The binder covers a largely helical surface of an acyl carrier protein from Gammaproteobacteria, where lysines and acidic side chains surround a few hydrophobic residues. All structures and binding effects described here come from computation, and none has been measured.

Target sequence: MSNVVRDFIVSLLEKKQAIPAVLDINDYRFMESGHIDSLAVMKFILQIEDKFDIEISDEDMLSQQFQTVGGLSAIVNEKIGLK

Starting antibody Fv: VH: QVQLVQSGAEVKKPGSSVKVSCKASGYTFTKYHMHWVRQAPGQGLEWIGYILPRTSFTEYNQNFKDKATITADESTNTAYMELSSLRSEDTAFYFCARLHPEDNYWGQGTTVTVSS VL: DIQLTQSPSSLSASVGDRVTMSCKSSQSLPAWFPDTHDLAWYQQKPGKAPKLLIYWADKLQSGVPSRFSGSGSGTDFTLTISSLQPEDIATYYCHQDDFLDTFGGGTKLEIK

Structure prediction before any mutation:
Amino acid sequence: MSNVVRDFIVSLLEKKQAIPAVLDINDYRFMESGHIDSLAVMKFILQIEDKFDIEISDEDMLSQQFQTVGGLSAIVNEKIGLK
Amino acid sequence: QVQLVQSGAEVKKPGSSVKVSCKASGYTFTKYHMHWVRQAPGQGLEWIGYILPRTSFTEYNQNFKDKATITADESTNTAYMELSSLRSEDTAFYFCARLHPEDNYWGQGTTVTVSS
Amino acid sequence: DIQLTQSPSSLSASVGDRVTMSCKSSQSLPAWFPDTHDLAWYQQKPGKAPKLLIYWADKLQSGVPSRFSGSGSGTDFTLTISSLQPEDIATYYCHQDDFLDTFGGGTKLEIK
């Protein structure tokens, strides 16, 4: 079964540069790795919000889930489900 | 060096379909998005969609989501765009392209002509 | 979806002129620091594929003559040719991918 949210997040990240080989893409830490820095993160979030017509709060962005592709995917899927 | 080589010109009847190919070389095919762009005669550029071959993830311009299907074959480093239910309005040049900063590459274009 | 409106649709100028053309976005394009947008300018000559001139609104692509420059932010973006050359006859398109990719309608540049 496809994970549309995760795949979109991966697509956004790889528009800028390839994700290095990892055992599980869901564990990739896109800020800690330097893929998305603190200045670029707001555009990254706006693109996700626009795609799925959701709002990602400041509390979401400070959470431990936000730090990984998988965790961010879960946040976004939860927001989609509450609409 | 990066090359995007597209399949040859097509002449099709209304109601049929066509599949255009784009063979990539000179880079790691699976790591970069492949875009498709159309240009009708005397008209501007119109973005159709893209595929990321590593995941097969696609995005489409909403005007093309019922017209175009974009796929990729990793074993041959080739992206495809299929146009269904062709109409005369689909007559155009069709380009494949990598649309990255600093590394922007376009195929030579494929003419698709739809006439009875 | 974002609409990109280019003006003028056509433009005629003499060799040596300073030429400007506009690309306006239907909604503000987000910026990276400082004022970076994923807005690009392409040059297309008849029968050829488009060629990237400017990316991130104001960065000159490698191999592109320095007479080309880009500027702007938010909704308003400009391509400038500081001294028009005969080989600059072409149609120019803006493109954004801050959101789902779109191209502007183009500005056709002719030389008197």

Numbering runs sequentially along each chain. Binder residues are labelled heavy-chain or light-chain, and the partners they contact belong to the target. Each variant is compared with the parent sequence, meaning the best design so far.

Initially, the heavy chain lies along the target helix bearing Phe8, Ser11, Glu14 and Lys15. The light chain covers the target's Leu39 to Asp50 region and also reaches Lys15 and Lys16.

The predicted outcome of heavy-chain Phe57Ser with light-chain Asp98Thr is a large loss of target engagement. In the parent sequence, heavy-chain Phe57 in CDR-H2 rests against Asp7, Phe8 and Ser11, while light-chain Asp98 in CDR-L3 forms a salt bridge with Lys43. The variant cannot be placed reliably, so its contacts are unknown. Removing either the ring or the charge could be responsible.

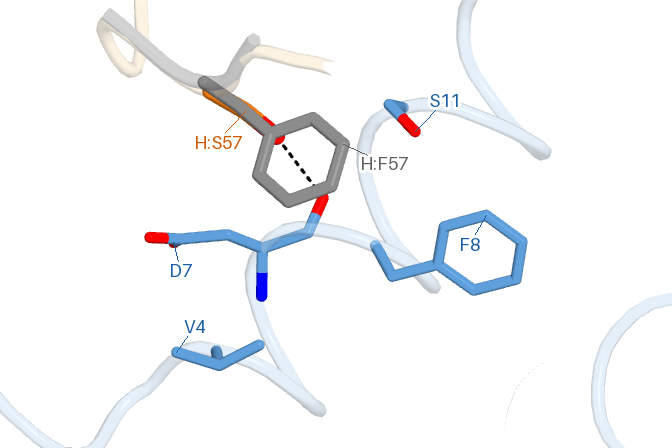
Heavy-chain Phe57Ser near target Asp7, Phe8 and Ser11, with the old side chain gray, the new one orange and target residues blue. Only one of the repeated predictions is pictured each time, with dashes for its possible hydrogen bonds; some don't hold up in repeat predictions, and the text doesn't count them.

Compared with the parent sequence, the binder carrying heavy-chain Arg54Ser and Phe57Asn shows a loss of predicted affinity. These CDR-H2 swaps remove an arginine paired with Glu14 and the ring beside Phe8. No dependable binding geometry emerges, but short polar side chains would plausibly replace neither interaction.

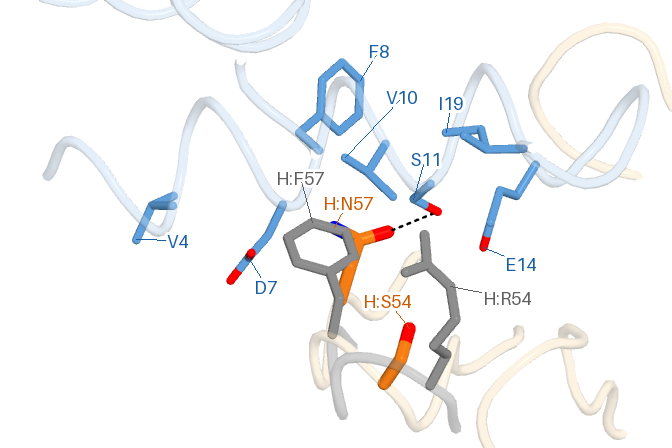
Heavy-chain Arg54Ser and Phe57Asn near target Phe8, Ser11 and Glu14.

With heavy-chain Phe57Tyr and His100Phe, computed affinity probably sinks below that of the parent sequence. The first swap adds a hydroxyl, and the second removes a CDR-H3 histidine that hydrogen-bonds to the Lys15 backbone. The complex is again too uncertain for contacts to explain the result.

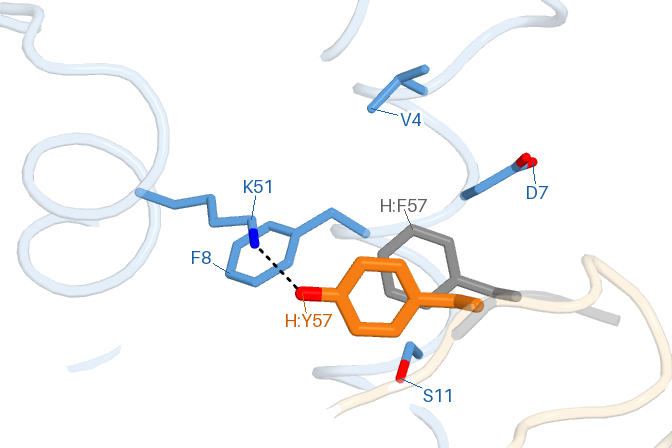
Heavy-chain Phe57Tyr near target Phe8, Ser11 and Lys51.

According to the prediction, heavy-chain Phe57Tyr alone makes the binder no better or worse at holding the target. Tyrosine preserves the packing against Asp7, Phe8 and Ser11 and adds a hydrogen bond to Lys51, while heavy-chain His100 loses its backbone bond. The position appears to accept either ring, and the starting sequence remains the parent.

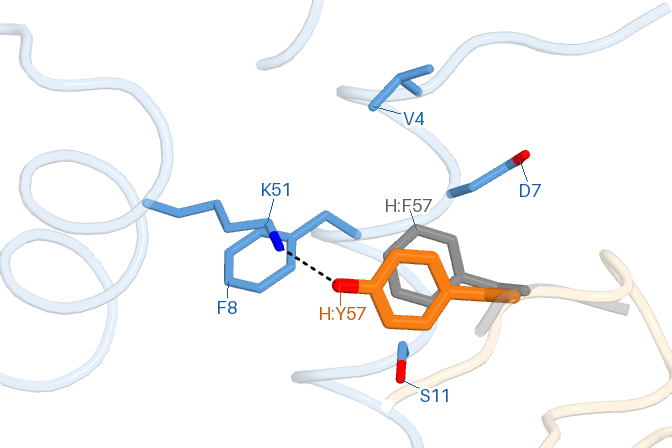
Heavy-chain Phe57Tyr beside target Asp7, Phe8, Ser11 and Lys51.

The light-chain Phe99Tyr swap is expected to leave the binder better able to bind the target. The original CDR-L3 phenylalanine packs only against Asp50. Tyrosine contacts Phe8, Gln47, Asp50 and Lys51 and hydrogen-bonds to Asp50, suggesting that a ring with a polar tip suits this partly hydrophobic, partly charged patch. Neighbouring light-chain Asp98 trades its Lys43 salt bridge for a hydrogen bond to Gln47. This variant becomes the parent sequence.

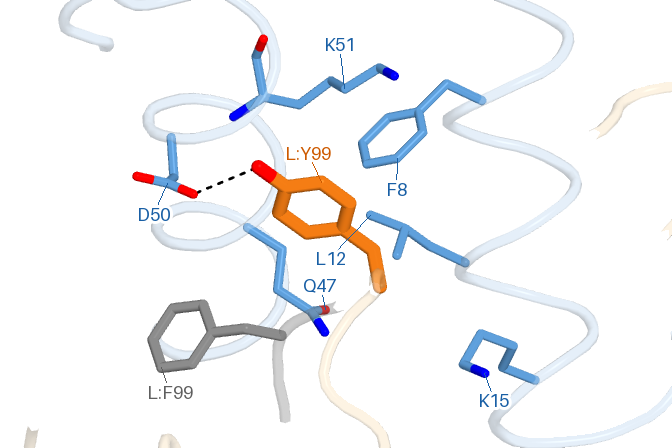
Light-chain Phe99Tyr among target Phe8, Gln47, Asp50 and Lys51, with the old binder laid onto the new pose.

The computed outcome of light-chain Phe33Tyr with Tyr99Arg is essentially no change in engagement. In CDR-L1, the new tyrosine hydrogen-bonds to Lys16 and Asp37, where phenylalanine only grazed Leu39. The arginine keeps contact with Phe8 and Lys51 and forms a salt bridge with Asp50. However, light-chain Asp38 and Asp101 lose their bridges to Lys43 and Lys15, respectively. Gains and losses may cancel, and neither swap is kept.

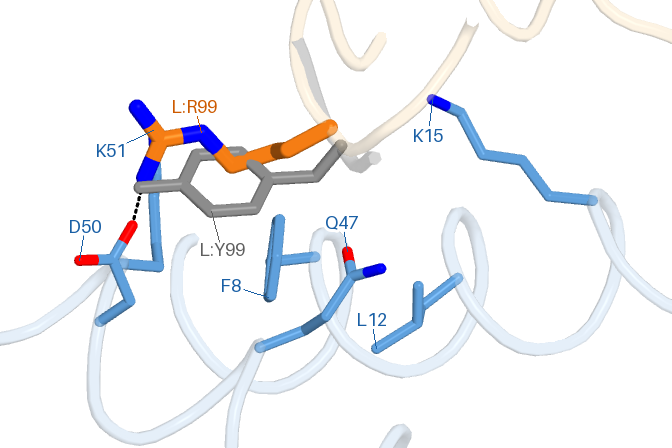
Light-chain Tyr99Arg near target Phe8, Asp50 and Lys51.

Relative to the parent sequence, the binder carrying heavy-chain Lys31Ser and His100Phe shows a gain in predicted affinity. Serine, like the CDR-H1 lysine it replaces, makes only glancing contact near Glu14 and Ala18. Phenylalanine exchanges the histidine's hydrogen bond, here to the Lys16 backbone, for packing against Lys15, Lys16 and Gln17. The long methylene stretches of lysines can offer a ring a nonpolar surface. Yet His100Phe also appeared in an earlier losing pair, so its value may depend on context, and neither swap is isolated. Both are carried forward.

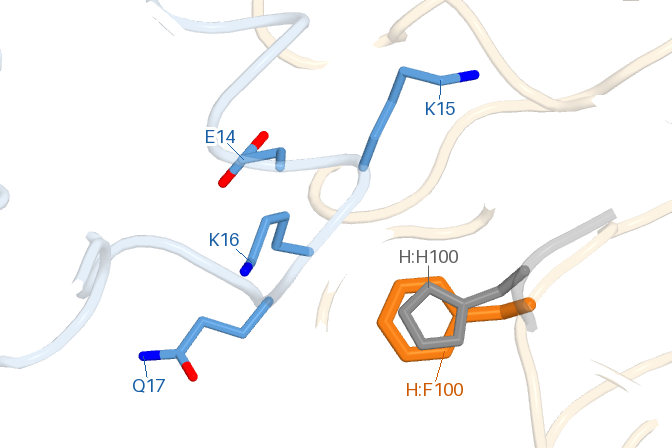
Heavy-chain His100Phe beside target Lys15, Lys16 and Gln17.

Modelled affinity probably falls below that of the parent sequence with heavy-chain Thr30Val and light-chain Asp35Thr. Both old and new residues merely brush Glu14 at the first position and make no persistent contact at the second. Farther away, light-chain Asp98 and Tyr99 lose their hydrogen bonds to Gln47 and Asp50. Any effect seems indirect, since the swapped residues' own contacts do not explain it.

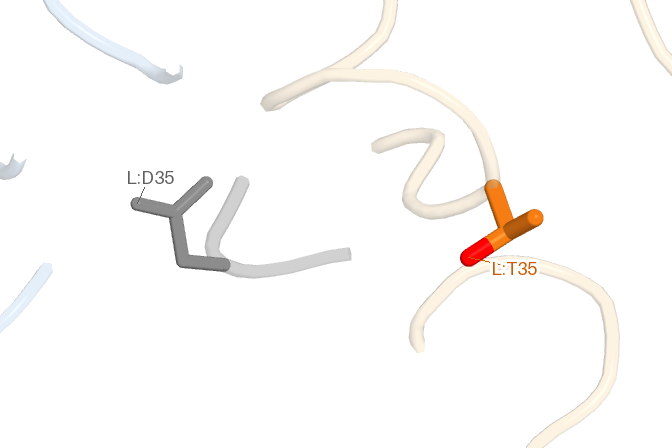
Light-chain Asp35Thr, with the old binder laid onto the new pose and no target residue close enough to draw.

By the prediction, heavy-chain Ser31Lys with light-chain Asp35Arg and Asp97Asn makes the binder worse at holding the target. The restored lysine hydrogen-bonds to the Ile19 backbone, but heavy-chain Arg54 loses its own bond there. The new arginine finds no steady partner, and the asparagine gives up a CDR-L3 salt bridge to Lys15. All three swaps make the binder more positive, which may be unfavorable opposite a cluster of target lysines.

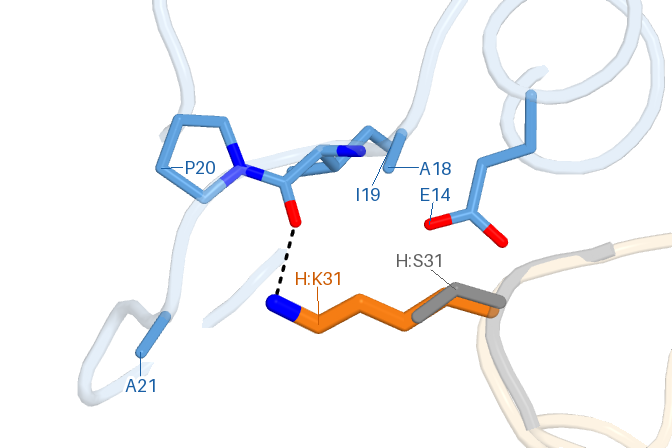
Heavy-chain Ser31Lys near target Glu14, Ala18 and Ile19.

Heavy-chain Pro101Asn with light-chain Ala31Gly is predicted to leave the binder better able to bind. The CDR-H3 proline has no stable contact, whereas asparagine hydrogen-bonds to the Lys16 backbone. The glycine only skims Lys43, but its CDR-L1 neighbours engage further: light-chain Pro30 forms a backbone hydrogen bond with Lys43, and light-chain Trp32 adds packing against Phe44. Glycine may let this loop settle closer, although the contributions cannot be separated. Both swaps enter the parent sequence.

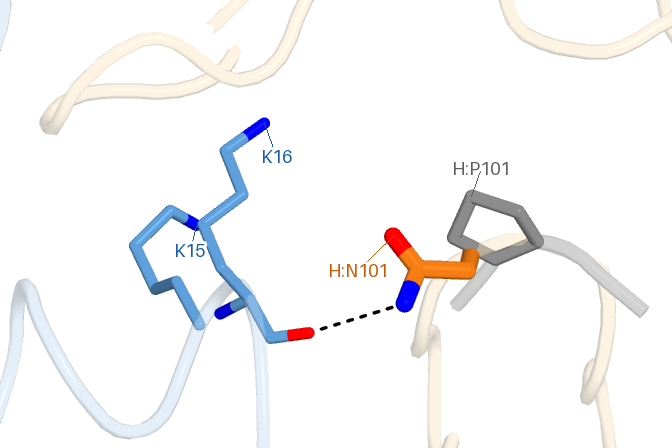
Heavy-chain Pro101Asn beside target Lys15 and Lys16.

For heavy-chain Tyr50Lys and Arg54Tyr with light-chain Gly31Arg, the modelled outcome is a large loss of engagement. The lysine loses the former tyrosine's light contact with Ser11 and Lys15. The new tyrosine packs against Ile19, Ala21 and Ile25 but gives up the Glu14 salt bridge, and the new arginine makes a backbone hydrogen bond with Lys43. Heavy-chain His33, Leu52 and Glu59 also lose contacts with Lys15, Ser11 and Lys51, respectively. New contacts at the edge apparently fail to offset a disturbed centre.

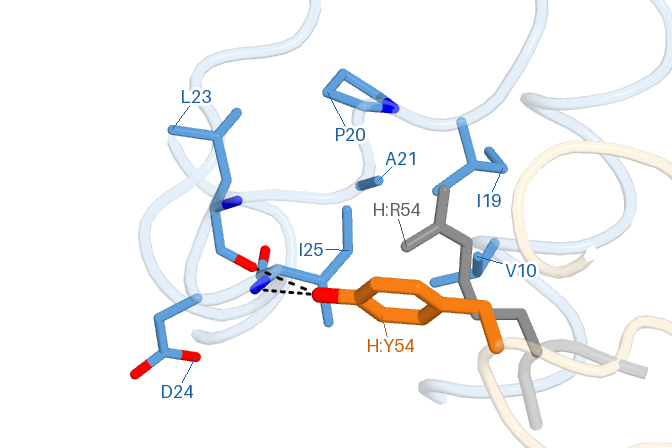
Heavy-chain Arg54Tyr near target Ile19, Ala21, Leu23 and Ile25.

Against the parent sequence, the binder carrying heavy-chain Phe100Tyr with light-chain Asp38Ser and Asp97Phe shows lower predicted affinity. The tyrosine hydrogen-bonds to the Lys16 backbone but no longer packs against Lys15. Serine abolishes the CDR-L1 salt bridges to Lys16 and Lys43, and the new phenylalanine lacks even the aspartate's slight contact with Lys15. Light-chain Asp101 also loses its Lys15 bridge. Weaker charge pairing with the lysines is a plausible cause.

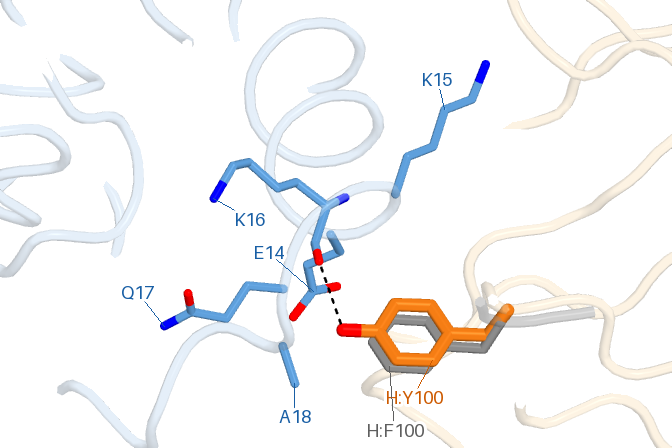
Heavy-chain Phe100Tyr beside target Lys15, Lys16 and Gln17.

With heavy-chain Asn101Pro and light-chain Trp32Phe and Tyr99Leu, computed affinity probably drops far below that of the parent sequence. Proline forfeits the hydrogen bond to Lys16. Tryptophan spans Lys16, Ile36, Ala40, Lys43 and Phe44, whereas the smaller phenylalanine retains only Lys16 and Ile36. Leucine keeps Phe8 and Gln47 but loses Asp50 and Lys51. Each swap reduces contact, so all may contribute.

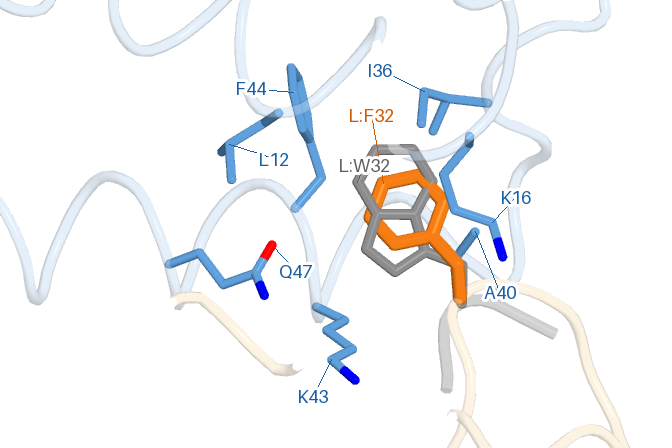
Light-chain Trp32Phe among target Lys16, Ile36, Ala40, Lys43 and Phe44.

According to the prediction, heavy-chain Phe57Tyr on the current parent sequence makes the binder neither better nor worse at holding the target. Both rings lie against Asp7, Phe8 and Ser11, and here the hydroxyl gains no hydrogen bond. The swap is not retained.

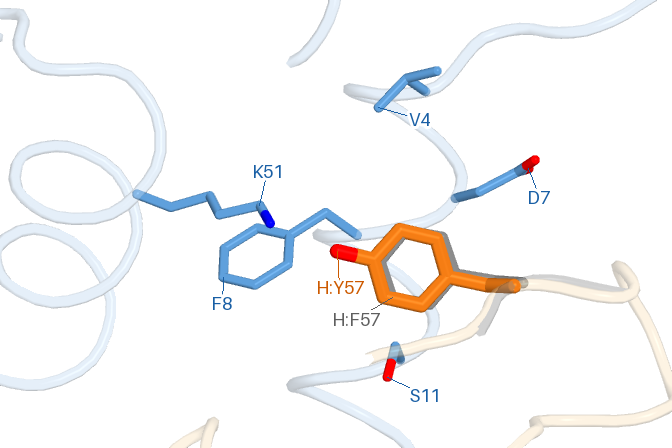
Heavy-chain Phe57Tyr against target Asp7, Phe8 and Ser11.

Heavy-chain Tyr50Phe with Phe57Tyr is expected to leave the binder about as able to bind as before. The phenylalanine packs more closely against Lys15, and the tyrosine keeps the usual contacts of its position. Light-chain Tyr99 shifts its hydrogen bond from Asp50 to Ser11, while light-chain Asp98 exchanges Gln47 for Lys43. These polar contacts appear to rearrange at little cost, and the parent sequence stands.

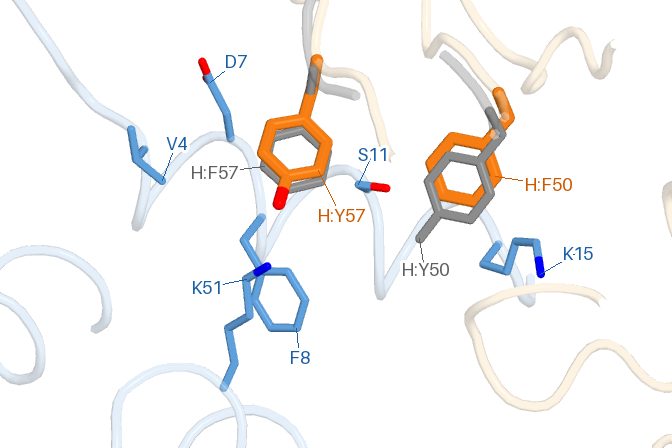
Heavy-chain Tyr50Phe and Phe57Tyr near target Phe8, Ser11 and Lys15.

The predicted outcome of heavy-chain Phe57Tyr with light-chain Phe33Asp and Asp35Gly is improved engagement. The tyrosine preserves the existing packing. Light-chain Phe33 only grazed Asp37, and neither new CDR-L1 residue contacts the target steadily. Because Phe57Tyr alone is neutral, the light-chain swaps are probably involved, perhaps by removing an exposed ring or relaxing the loop, but the contacts offer no explanation. All three are carried forward.

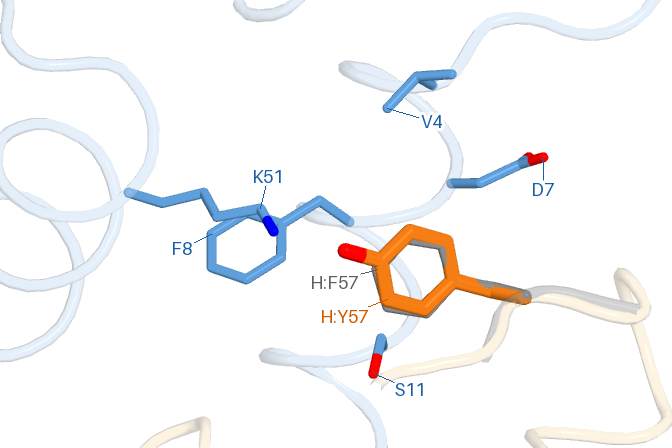
Heavy-chain Phe57Tyr next to target Asp7, Phe8 and Ser11.

Compared with the parent sequence, the binder carrying light-chain Gly31Ser and Pro34Leu shows a loss of computed affinity. Serine grazes Lys43 as glycine did, while leucine loses the proline's packing against Leu39, which light-chain Asp33 takes up. The bond from light-chain Pro30 to Lys43 and the packing of light-chain Trp32 against Phe44 both disappear. Glycine and proline may therefore help shape CDR-L1 for these contacts. The swaps are discarded.

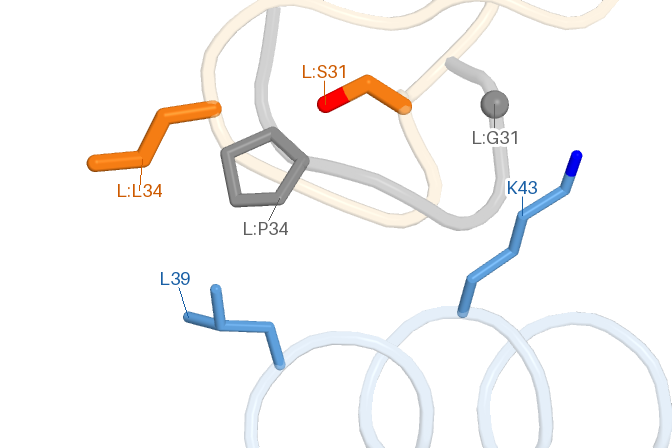
Light-chain Gly31Ser and Pro34Leu near target Leu39 and Lys43.

The best design overall carries heavy-chain Lys31Ser, Phe57Tyr, His100Phe and Pro101Asn, with light-chain Ala31Gly, Phe33Asp, Asp35Gly and Phe99Tyr. It is predicted to bind far better than the starting antibody, and its interface is modelled with confidence.

Final sequence: VH: QVQLVQSGAEVKKPGSSVKVSCKASGYTFTSYHMHWVRQAPGQGLEWIGYILPRTSYTEYNQNFKDKATITADESTNTAYMELSSLRSEDTAFYFCARLFNEDNYWGQGTTVTVSS VL: DIQLTQSPSSLSASVGDRVTMSCKSSQSLPGWDPGTHDLAWYQQKPGKAPKLLIYWADKLQSGVPSRFSGSGSGTDFTLTISSLQPEDIATYYCHQDDYLDTFGGGTKLEIK

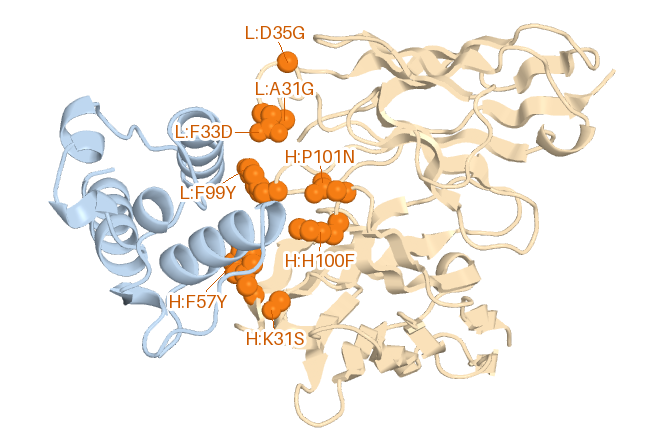
The whole final complex, with the target pale blue, the binder pale orange and side chains that differ from the start as orange spheres.

Against this target, the predictions favor aromatic packing supported by complementary charges. Light-chain position 99 is well served by tyrosine, which covers Phe8 and bonds to Asp50, the only gain traced to a single swap. Light-chain Trp32 supplies a broad ring across Ile36, Ala40 and Phe44. Heavy-chain position 57 accepts phenylalanine or tyrosine against Phe8, while heavy-chain His33 and Leu52 cover Ser11 and Glu14. Beside Lys15 and Lys16, the favored design has heavy-chain Phe100 and Asn101.

The favored charge pairs are heavy-chain Arg54 with Glu14, heavy-chain Glu59 with Lys51, and light-chain Asp38 with Lys43, in a CDR-L1 that retains Gly31 and Pro34. Although the evidence comes from combined swaps, the predictions argue against shrinking the interface rings, replacing heavy-chain Arg54, and removing acidic side chains or adding basic ones opposite target Lys15, Lys16 and Lys43.